# Designing a minibinder for a Paenibacillus DUF1934 protein

A site built mostly from β-strands poses two chemical problems. Exposed backbone groups need hydrogen-bond partners, while the side chains between them mix oily and charged surfaces. Here the target is a DUF1934 domain-containing protein from Paenibacillus, and the 63-residue binder starts with a long strand and two helices against it. All structures and outcomes are computed, and none has been checked by experiment.

Target sequence: MQDGQENVLSTTGEAIIRGAQLFIRYEEREQGPQGEAQSVRTTLKIADHELKLIRHGAIESEQTFQAGRRLPGFYRSPYMQFNLSTDTRKLDIIRKGRSLQVSWEYGLYVYEELSGQFALSLHIQEEPTC

Starting binder: MPERPAVPVDAEVRRRDLELAIERFRRALEAAVEEQRRAGRAPTRAEIERELRRILRYNAEKV

A model of the two together, with the target as the first chain:
């Protein structure tokens, strides 16, 4: 296995079940164009064979992942917008009790140009409550 | 009710780039510059590069 550098984001968020779909919402911190602190709220819509990643806040974006498919998406900021697409090789969704593991691999296209290939995984654990 | 109560969760997102070649990034940047120009927009190349790096950050956090 060829390892690239791994980046880990750990945060708290919310899970909402709506019919056959699971919605996961969490925030990601980022720096704006002038170094100012900004946030982006990420919604992950998880269905049986599809993952949709939606961002709102400092930027707006939408990416859809289905194994074996290249699907259209977009990125929009106050300054400009790009057509994006994701060519998804793998999408695995594994549920274990109060936890969820989602992993997927894809190529990211900006317009018609492949910009890179990526692997993401998401581990969601229900927080213990009294 | 239109929606069920939210359940608090801990989320961990791991991102790796599997393959990112400098030539592929440069080609994507040139394509983005061309498409902005075709759309009648006039952002600078540096501005376009900055926004592309933001996109890549959301996917891998490195360029």
């Amino acid at each position: 296995m060829q390892d690239g550098q791994e980046n880990v984001l750990s945060t708290t968020g919310e899970a909402i079940i709506r019919g056959a779909q699971l919605f996961i919402r969490y925030e990601e911190r980022e720096q704006g164009p002038q170094g100012e602190a900004q946030s982006v709220r990420t919604t992950l819509k998880i269905a049986d064979h599809e993952l949709k990643l939606i961002r709102h806040g400092a930027i707006e974006s939408e990416q859809t992942f289905q194994a074996g498919r290249r699907l259209p998406g977009f990125y929009r900021s106050p300054y400009m917008q790009f057509n994006l697409s994701t060519d998804t090789r793998k999408l695995d969704i594994i549920r274990k009790g109060r936890s969820l593991q989602v992993s997927w691999e894809y190529g990211l296209y900006v317009y018609e140009e492949l910009s890179g290939q990526f692997a993401l995984s998401l581990h969601i654990q229900e927080e213990p409550t009294c | 009710m239109p929606e069920r109560p939210a359940v608090p969760v801990d989320a961990e997102v791991r991102r790796r780039d599997l393959e990112l070649a400098i030539e592929r990034f440069r080609r994507a940047l040139e394509a983005a510059v061309e498409e902005q120009r075709r759309a009648g927009r006039a952002p600078t190349r540096a501005e376009i590069e900055r926004e592309l790096r933001r996109i890549l950050r959301y996917n891998a956090e490195k360029v």

Each mutant is built from and compared with the incumbent, the best design so far. Replacements are always in the binder, and target residues are labelled as such.

## The binder's strand and flanking contacts

Do E19D, L52V and L56Y together help or hurt? They hurt predicted binding badly. In the incumbent, E19 makes a backbone hydrogen bond with target Q117, L52 rests on target F82 and V110, and L56 grazes target F118. The mutant has no reliable pose, so the cause stays open.

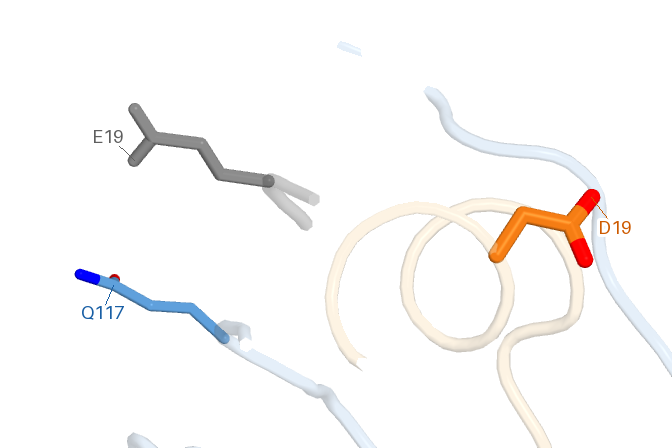
E19D beside target Q117, with the mutant laid onto the earlier pose (old side chain gray, new one orange, target residues blue). Only one of the repeated predictions is pictured each time, with dashes for its possible hydrogen bonds; a bond that most other predictions lack is treated as absent in the text.

What is the binding outcome of P8R, V9L and I22R? A predicted improvement, making this the incumbent. The pose shifts, and position 9 trades its backbone partner, target G13, for target T11. Its leucine now lies against target L9, I24, Y26, L122 and I124, a largely oily patch that plausibly suits it. R8 gains the backbone NH that proline lacks and pairs with target Q125 instead of E127. Position 22 makes no lasting contact either way.

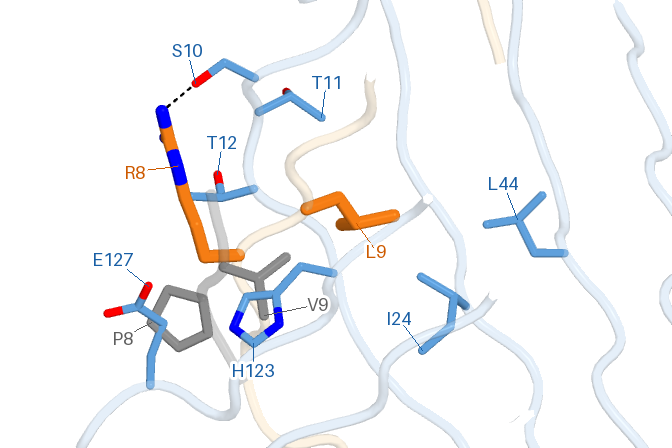
V9L and P8R near target T11, I24 and E127, with the old binder laid onto the new pose.

Do R4Y, L52I and E61Q make the binder bind better? No, it is predicted to bind much worse. Y4 still touches target E14 and I16 but gives up arginine's salt bridge to E14. In helix 2, I52 loses target V110, while Q61 settles against target V8. Either loss could matter.

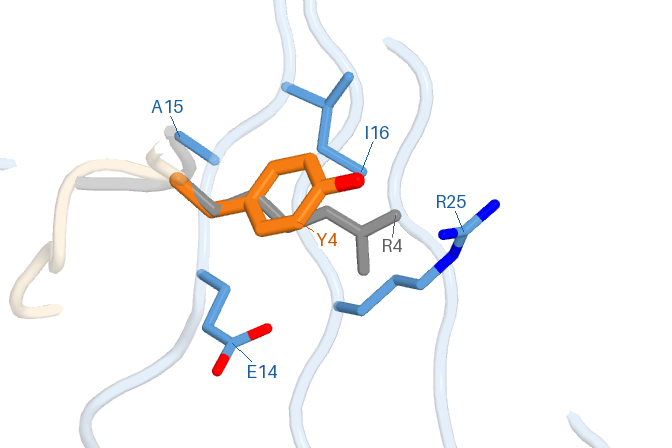
R4Y beside target E14, I16 and R25.

How do A11M, V13A, E35F and L52G look for binding? Poor; predicted binding deteriorates sharply. M11 adds target W104 to its neighbours, but A13 loses target V8 and L120, G52 loses target V110, and F35 slips away from target Y111. The lost packing may outweigh methionine's reach.

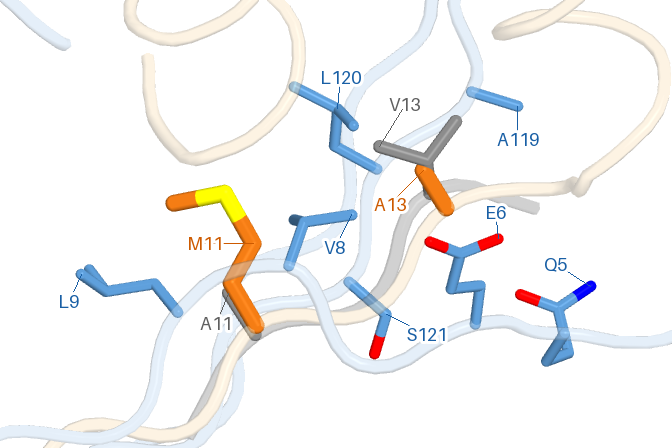
A11M and V13A among target V8, L9 and L120.

Should we expect L9F and R14N to leave binding intact or change it? Change it, much for the worse, by prediction. F9 keeps most of leucine's contacts, though a rigid ring may fit them less well. The shorter, neutral N14 retains its backbone pairing with target A119 but loses the salt bridge to target E105.

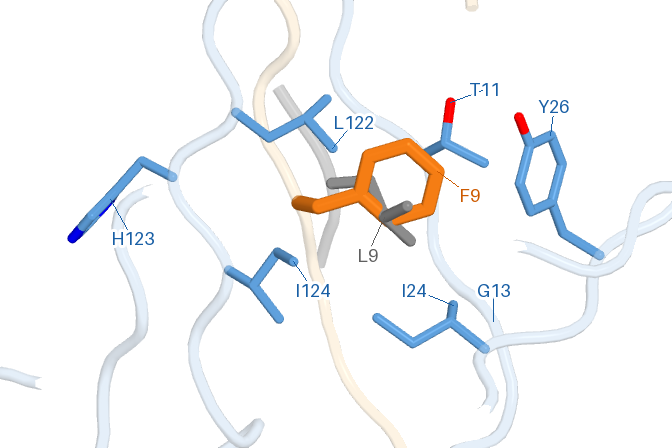
L9F among target T11, I24, Y26 and L122.

Do V7Y, V13R and Q36T help or hurt? They hurt greatly in the prediction, which finds no convincing pose. The incumbent's V7 lies against target I24 and I124, and V13 against target V8 and L120, while Q36 is peripheral. A bulky ring and a charge may be awkward in these nonpolar places.

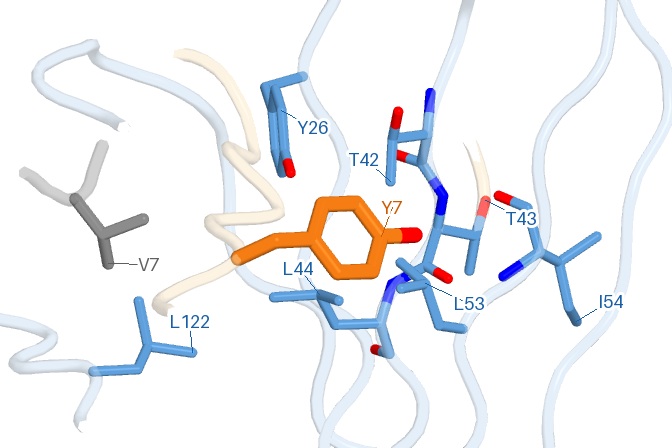
V7Y with target Y26, L44 and L122, the mutant laid onto the earlier pose.

What is the outcome of P5N, L18I and Q36D? A large reduction in predicted binding. N5, in the loop before the strand, keeps its backbone bond to target A15 but loses proline's contact with target E126. I18 leaves target Q2, and position 36 remains marginal. These modest changes do not readily explain the drop.

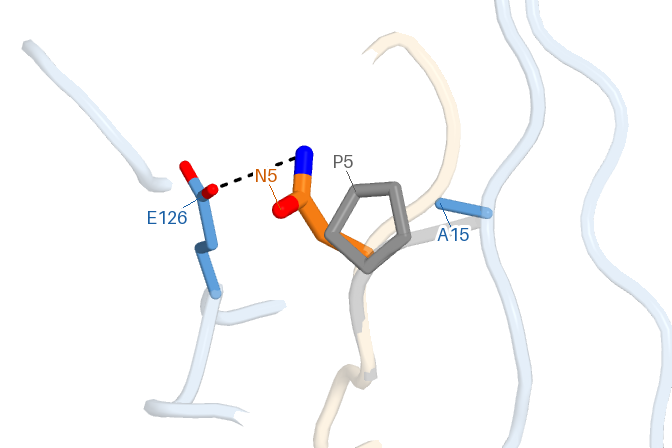
P5N beside target A15 and E126.

Do E3P, V13I, R15E and Q36L make the binder bind better? Yes, predicted binding goes up, and all four are carried forward. I13 stays against target L120 while its backbone partner moves from target E6 to N7. E15 keeps the backbone bond to target A119 and now packs there too. P3 has no stable contact, and L36 only brushes target Y79. Isoleucine suits a strand and an oily neighbour, but its contribution is not isolated.

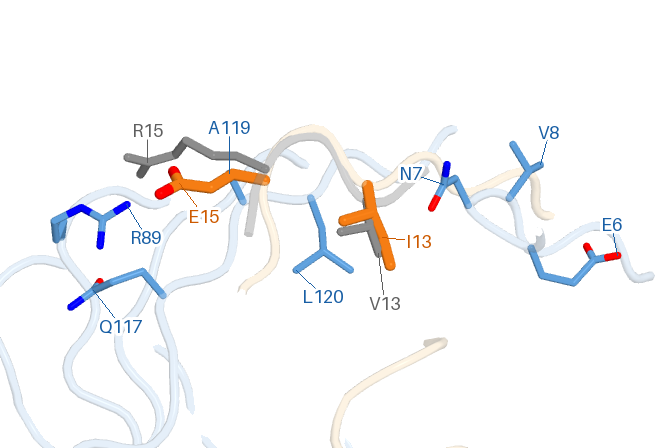
V13I and R15E near target N7, A119 and L120.

## The helical face

How do L29I, R57L and Y58W look for binding? Poor; modelled binding falls steeply and the pose moves. I29 adds target F82 to its contact with target M80. L57 swaps a salt bridge with target E28 for packing on target L53, W104 and L120. W58 abandons tyrosine's place against target E30, V40, R55 and I59 for target V8. New hydrophobic contacts apparently fail to repay those surrendered.

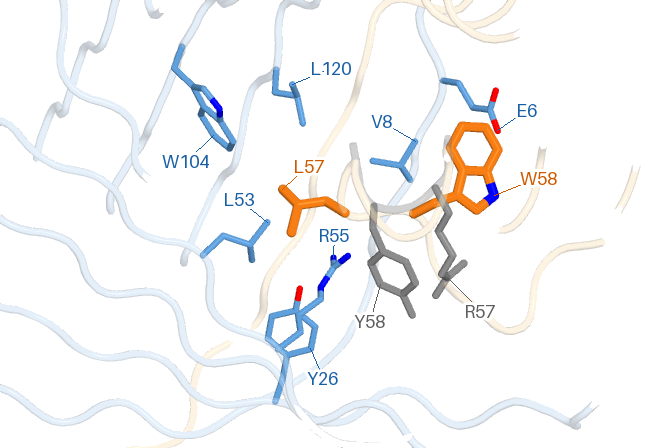
Y58W and R57L near target V8, R55 and W104, with the old binder laid onto the new pose.

Should we expect R4T, E47Y, E51L and Y58K to leave binding intact? No, the prediction is far worse, with no dependable pose. The replacements remove R4's salt bridge with target E14, the E51 carboxylate that hydrogen-bonds to target Y75 and S77, and Y58's ring beside target R55. E47 only skims target Y79. Several anchors go at once, so none can be singled out.

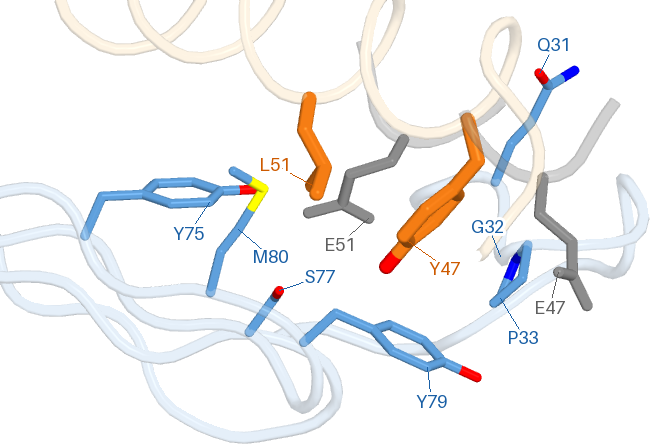
E51L and E47Y near target Y75, S77 and Y79.

Do R24K, A28Y, L29N and A60V help or hurt? They hurt predicted binding severely, and the pose becomes uncertain. In the incumbent, R24 forms a salt bridge with target E113, while A28, L29 and A60 touch target F82, M80 and F118, respectively. Enlarging the alanines may crowd those rings, and asparagine is a polar substitute for an oily contact.

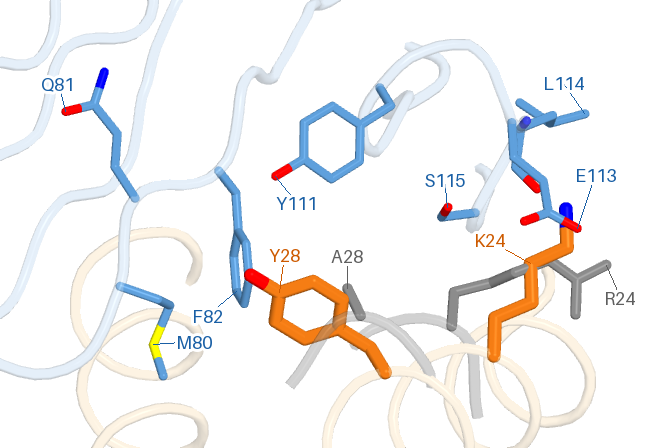
A28Y and R24K near target F82 and E113, with the mutant laid onto the earlier pose.

## Along the strand and at the chain ends

What is the outcome of D10Y and R50Y? A large predicted reduction. Y10 keeps its backbone pairing with target H123 but exchanges aspartate's hydrogen bond to target S10 for packing. In helix 2, Y50 stays on target P33 and adds a bond to the backbone of target Q31. The lost S10 bond is one possible cause.

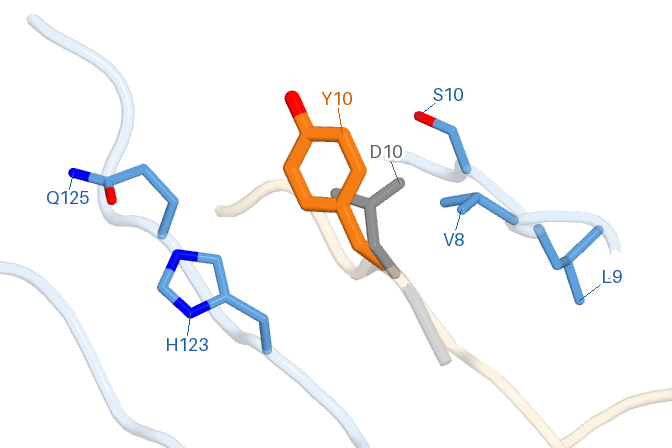
D10Y beside target S10 and H123.

Do R4K, R8K and E12K make the binder bind better? No, it is expected to bind far worse. K12 gains a salt bridge to target E6, but K4 loses the one to target E14, and K8 loses contact with target S10 and E127. Lysine preserves arginine's charge, yet may not substitute for its broad, flat hydrogen-bonding group.

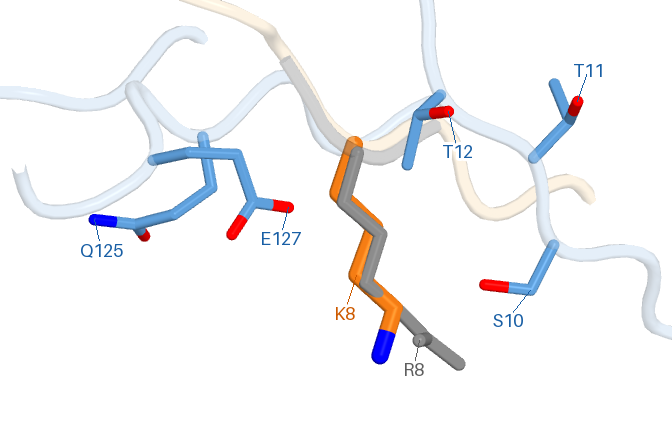
R8K near target S10, Q125 and E127.

How do L9I and E12Q look for binding? Promising: predicted binding improves, and this becomes the incumbent. I9 keeps target T11, I24 and Y26, exchanging target L122 for I124. Q12 retains its backbone bond to target S121 and adds a hydrogen bond to target E6. A strand-favoring isoleucine and one less negative charge near E6 could both help.

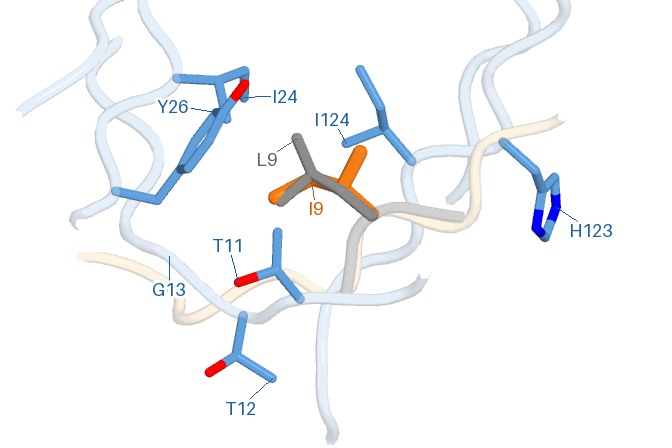
L9I among target T11, I24, Y26 and I124.

Should we expect P2S and K62R to leave binding intact or change it? Change it, greatly for the worse, in the model. Position 2 has no persistent contact before or after. At the other end, R62 turns lysine's glancing contact with target E28 into a salt bridge. Meanwhile, binder A11 and I13 lose their packing on target L9, so a disturbed strand may be the cost.

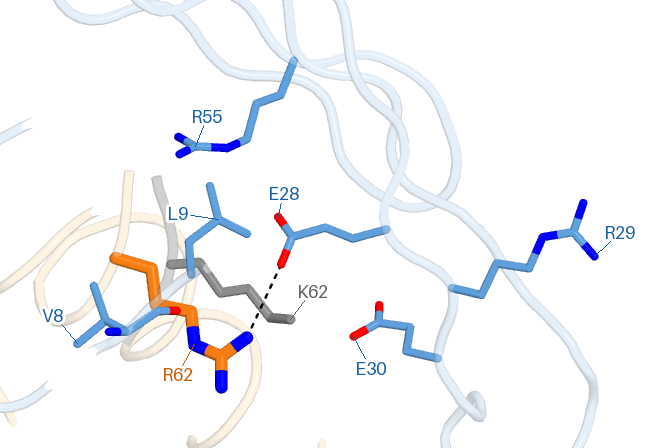
K62R near target V8 and E28.

Do A11F, L18A, E47L and L52I help or hurt? They hurt predicted binding heavily. F11 reaches beyond target L9 to L120 and L122, and L47 gains target Y79. However, A18 loses target G4 and Q5, and I52 again loses target V110. Those losses, or crowding at position 11, could be responsible.

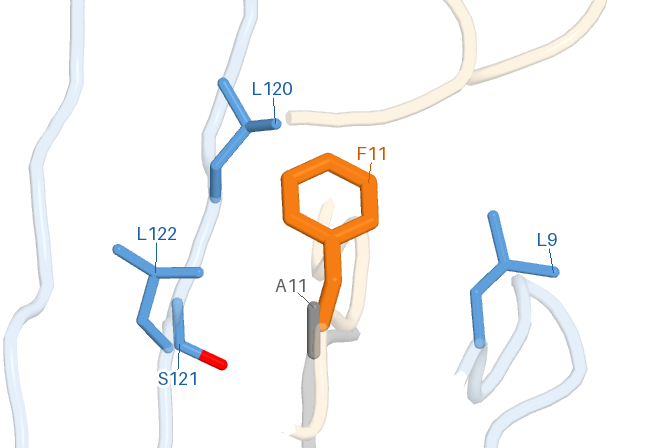
A11F among target L9, L120 and L122.

What is the outcome of A32S and K62R? A reduction in predicted binding, with a shifted pose. In helix 1, the more polar S32 leaves target F82 and Y111 for M80. R62 again pairs with target E28, and binder A11 again loses its packing on target L9. This repetition casts suspicion on K62R, although it never appears alone.

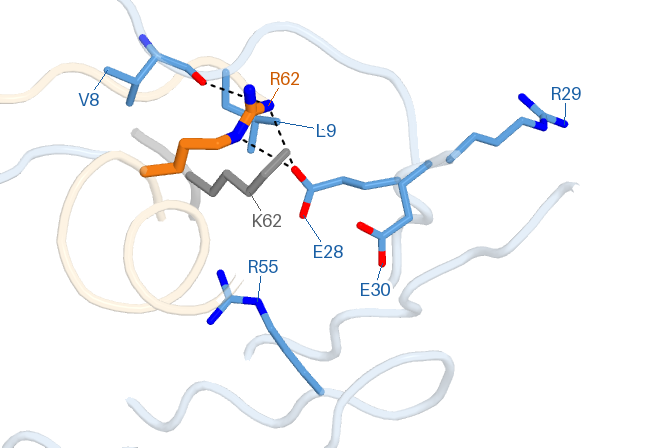
K62R beside target E28, E30 and R55.

Do I9A and R27K make the binder bind better? No, the prediction is much worse and offers no trustworthy pose. Alanine is probably too short to replace I9 against target I24, Y26 and I124. Lysine may also reproduce R27's salt bridge with target E113 imperfectly.

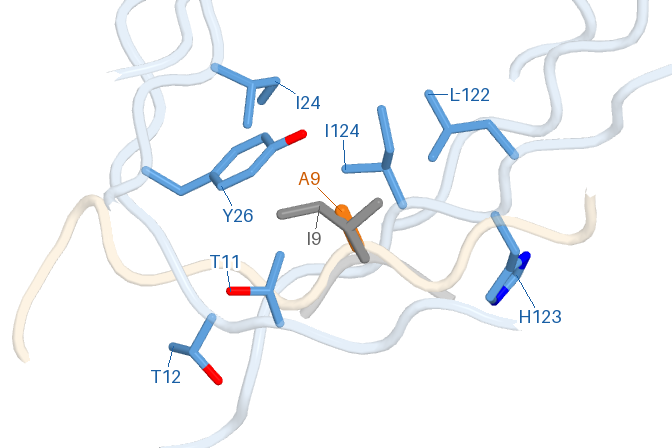
I9A among target I24, Y26 and I124.

## The whole interface

The best design carries E3P, P8R, V9I, E12Q, V13I, R15E, I22R and Q36L. It has a confidently modelled interface and is predicted to bind far better than the start.

Final binder: MPPRPAVRIDAQIRERDLELARERFRRALEAAVEELRRAGRAPTRAEIERELRRILRYNAEKV

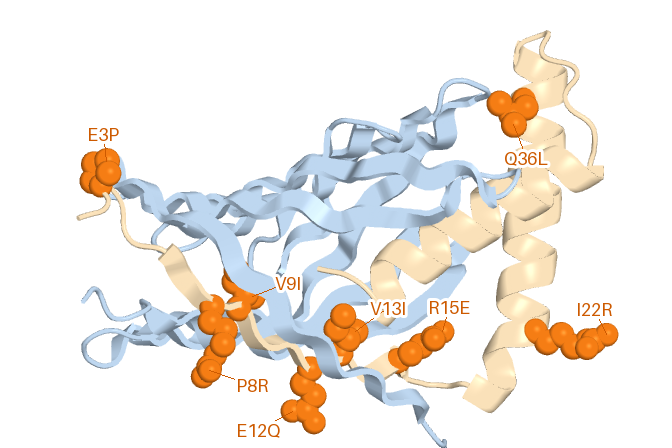
The final complex, with the target pale blue, the binder pale orange and side chains that differ from the start as orange spheres.

Every mutant combines replacements, so preferences at single positions remain inferences. The predictions favor a binder strand that hydrogen-bonds along both target Q5–A15 and Q117–E127. They favor medium-sized aliphatic side chains on it: V7 and I9 against target I24 and I124, and I13 against target L9 and L120. Between these, the binder does best with a small A11 and with polar D10 and Q12 facing target S10 and E6.

On the helices, the favored design places binder A32, I48, L52 and I55 against the hydrophobic surface around target M80, F82 and V110. Binder E51 meets the hydroxyls of target Y75 and S77, and Y58 lies against target E30 and R55. Arginines at binder positions 4 and 27 pair with target E14 and E113.

The predictions argue against replacing R4, L52 or Y58, enlarging A11, putting alanine or phenylalanine at position 9, or using arginine at 62. They also discourage adding a ring or salt bridge at the expense of the strand's existing fit.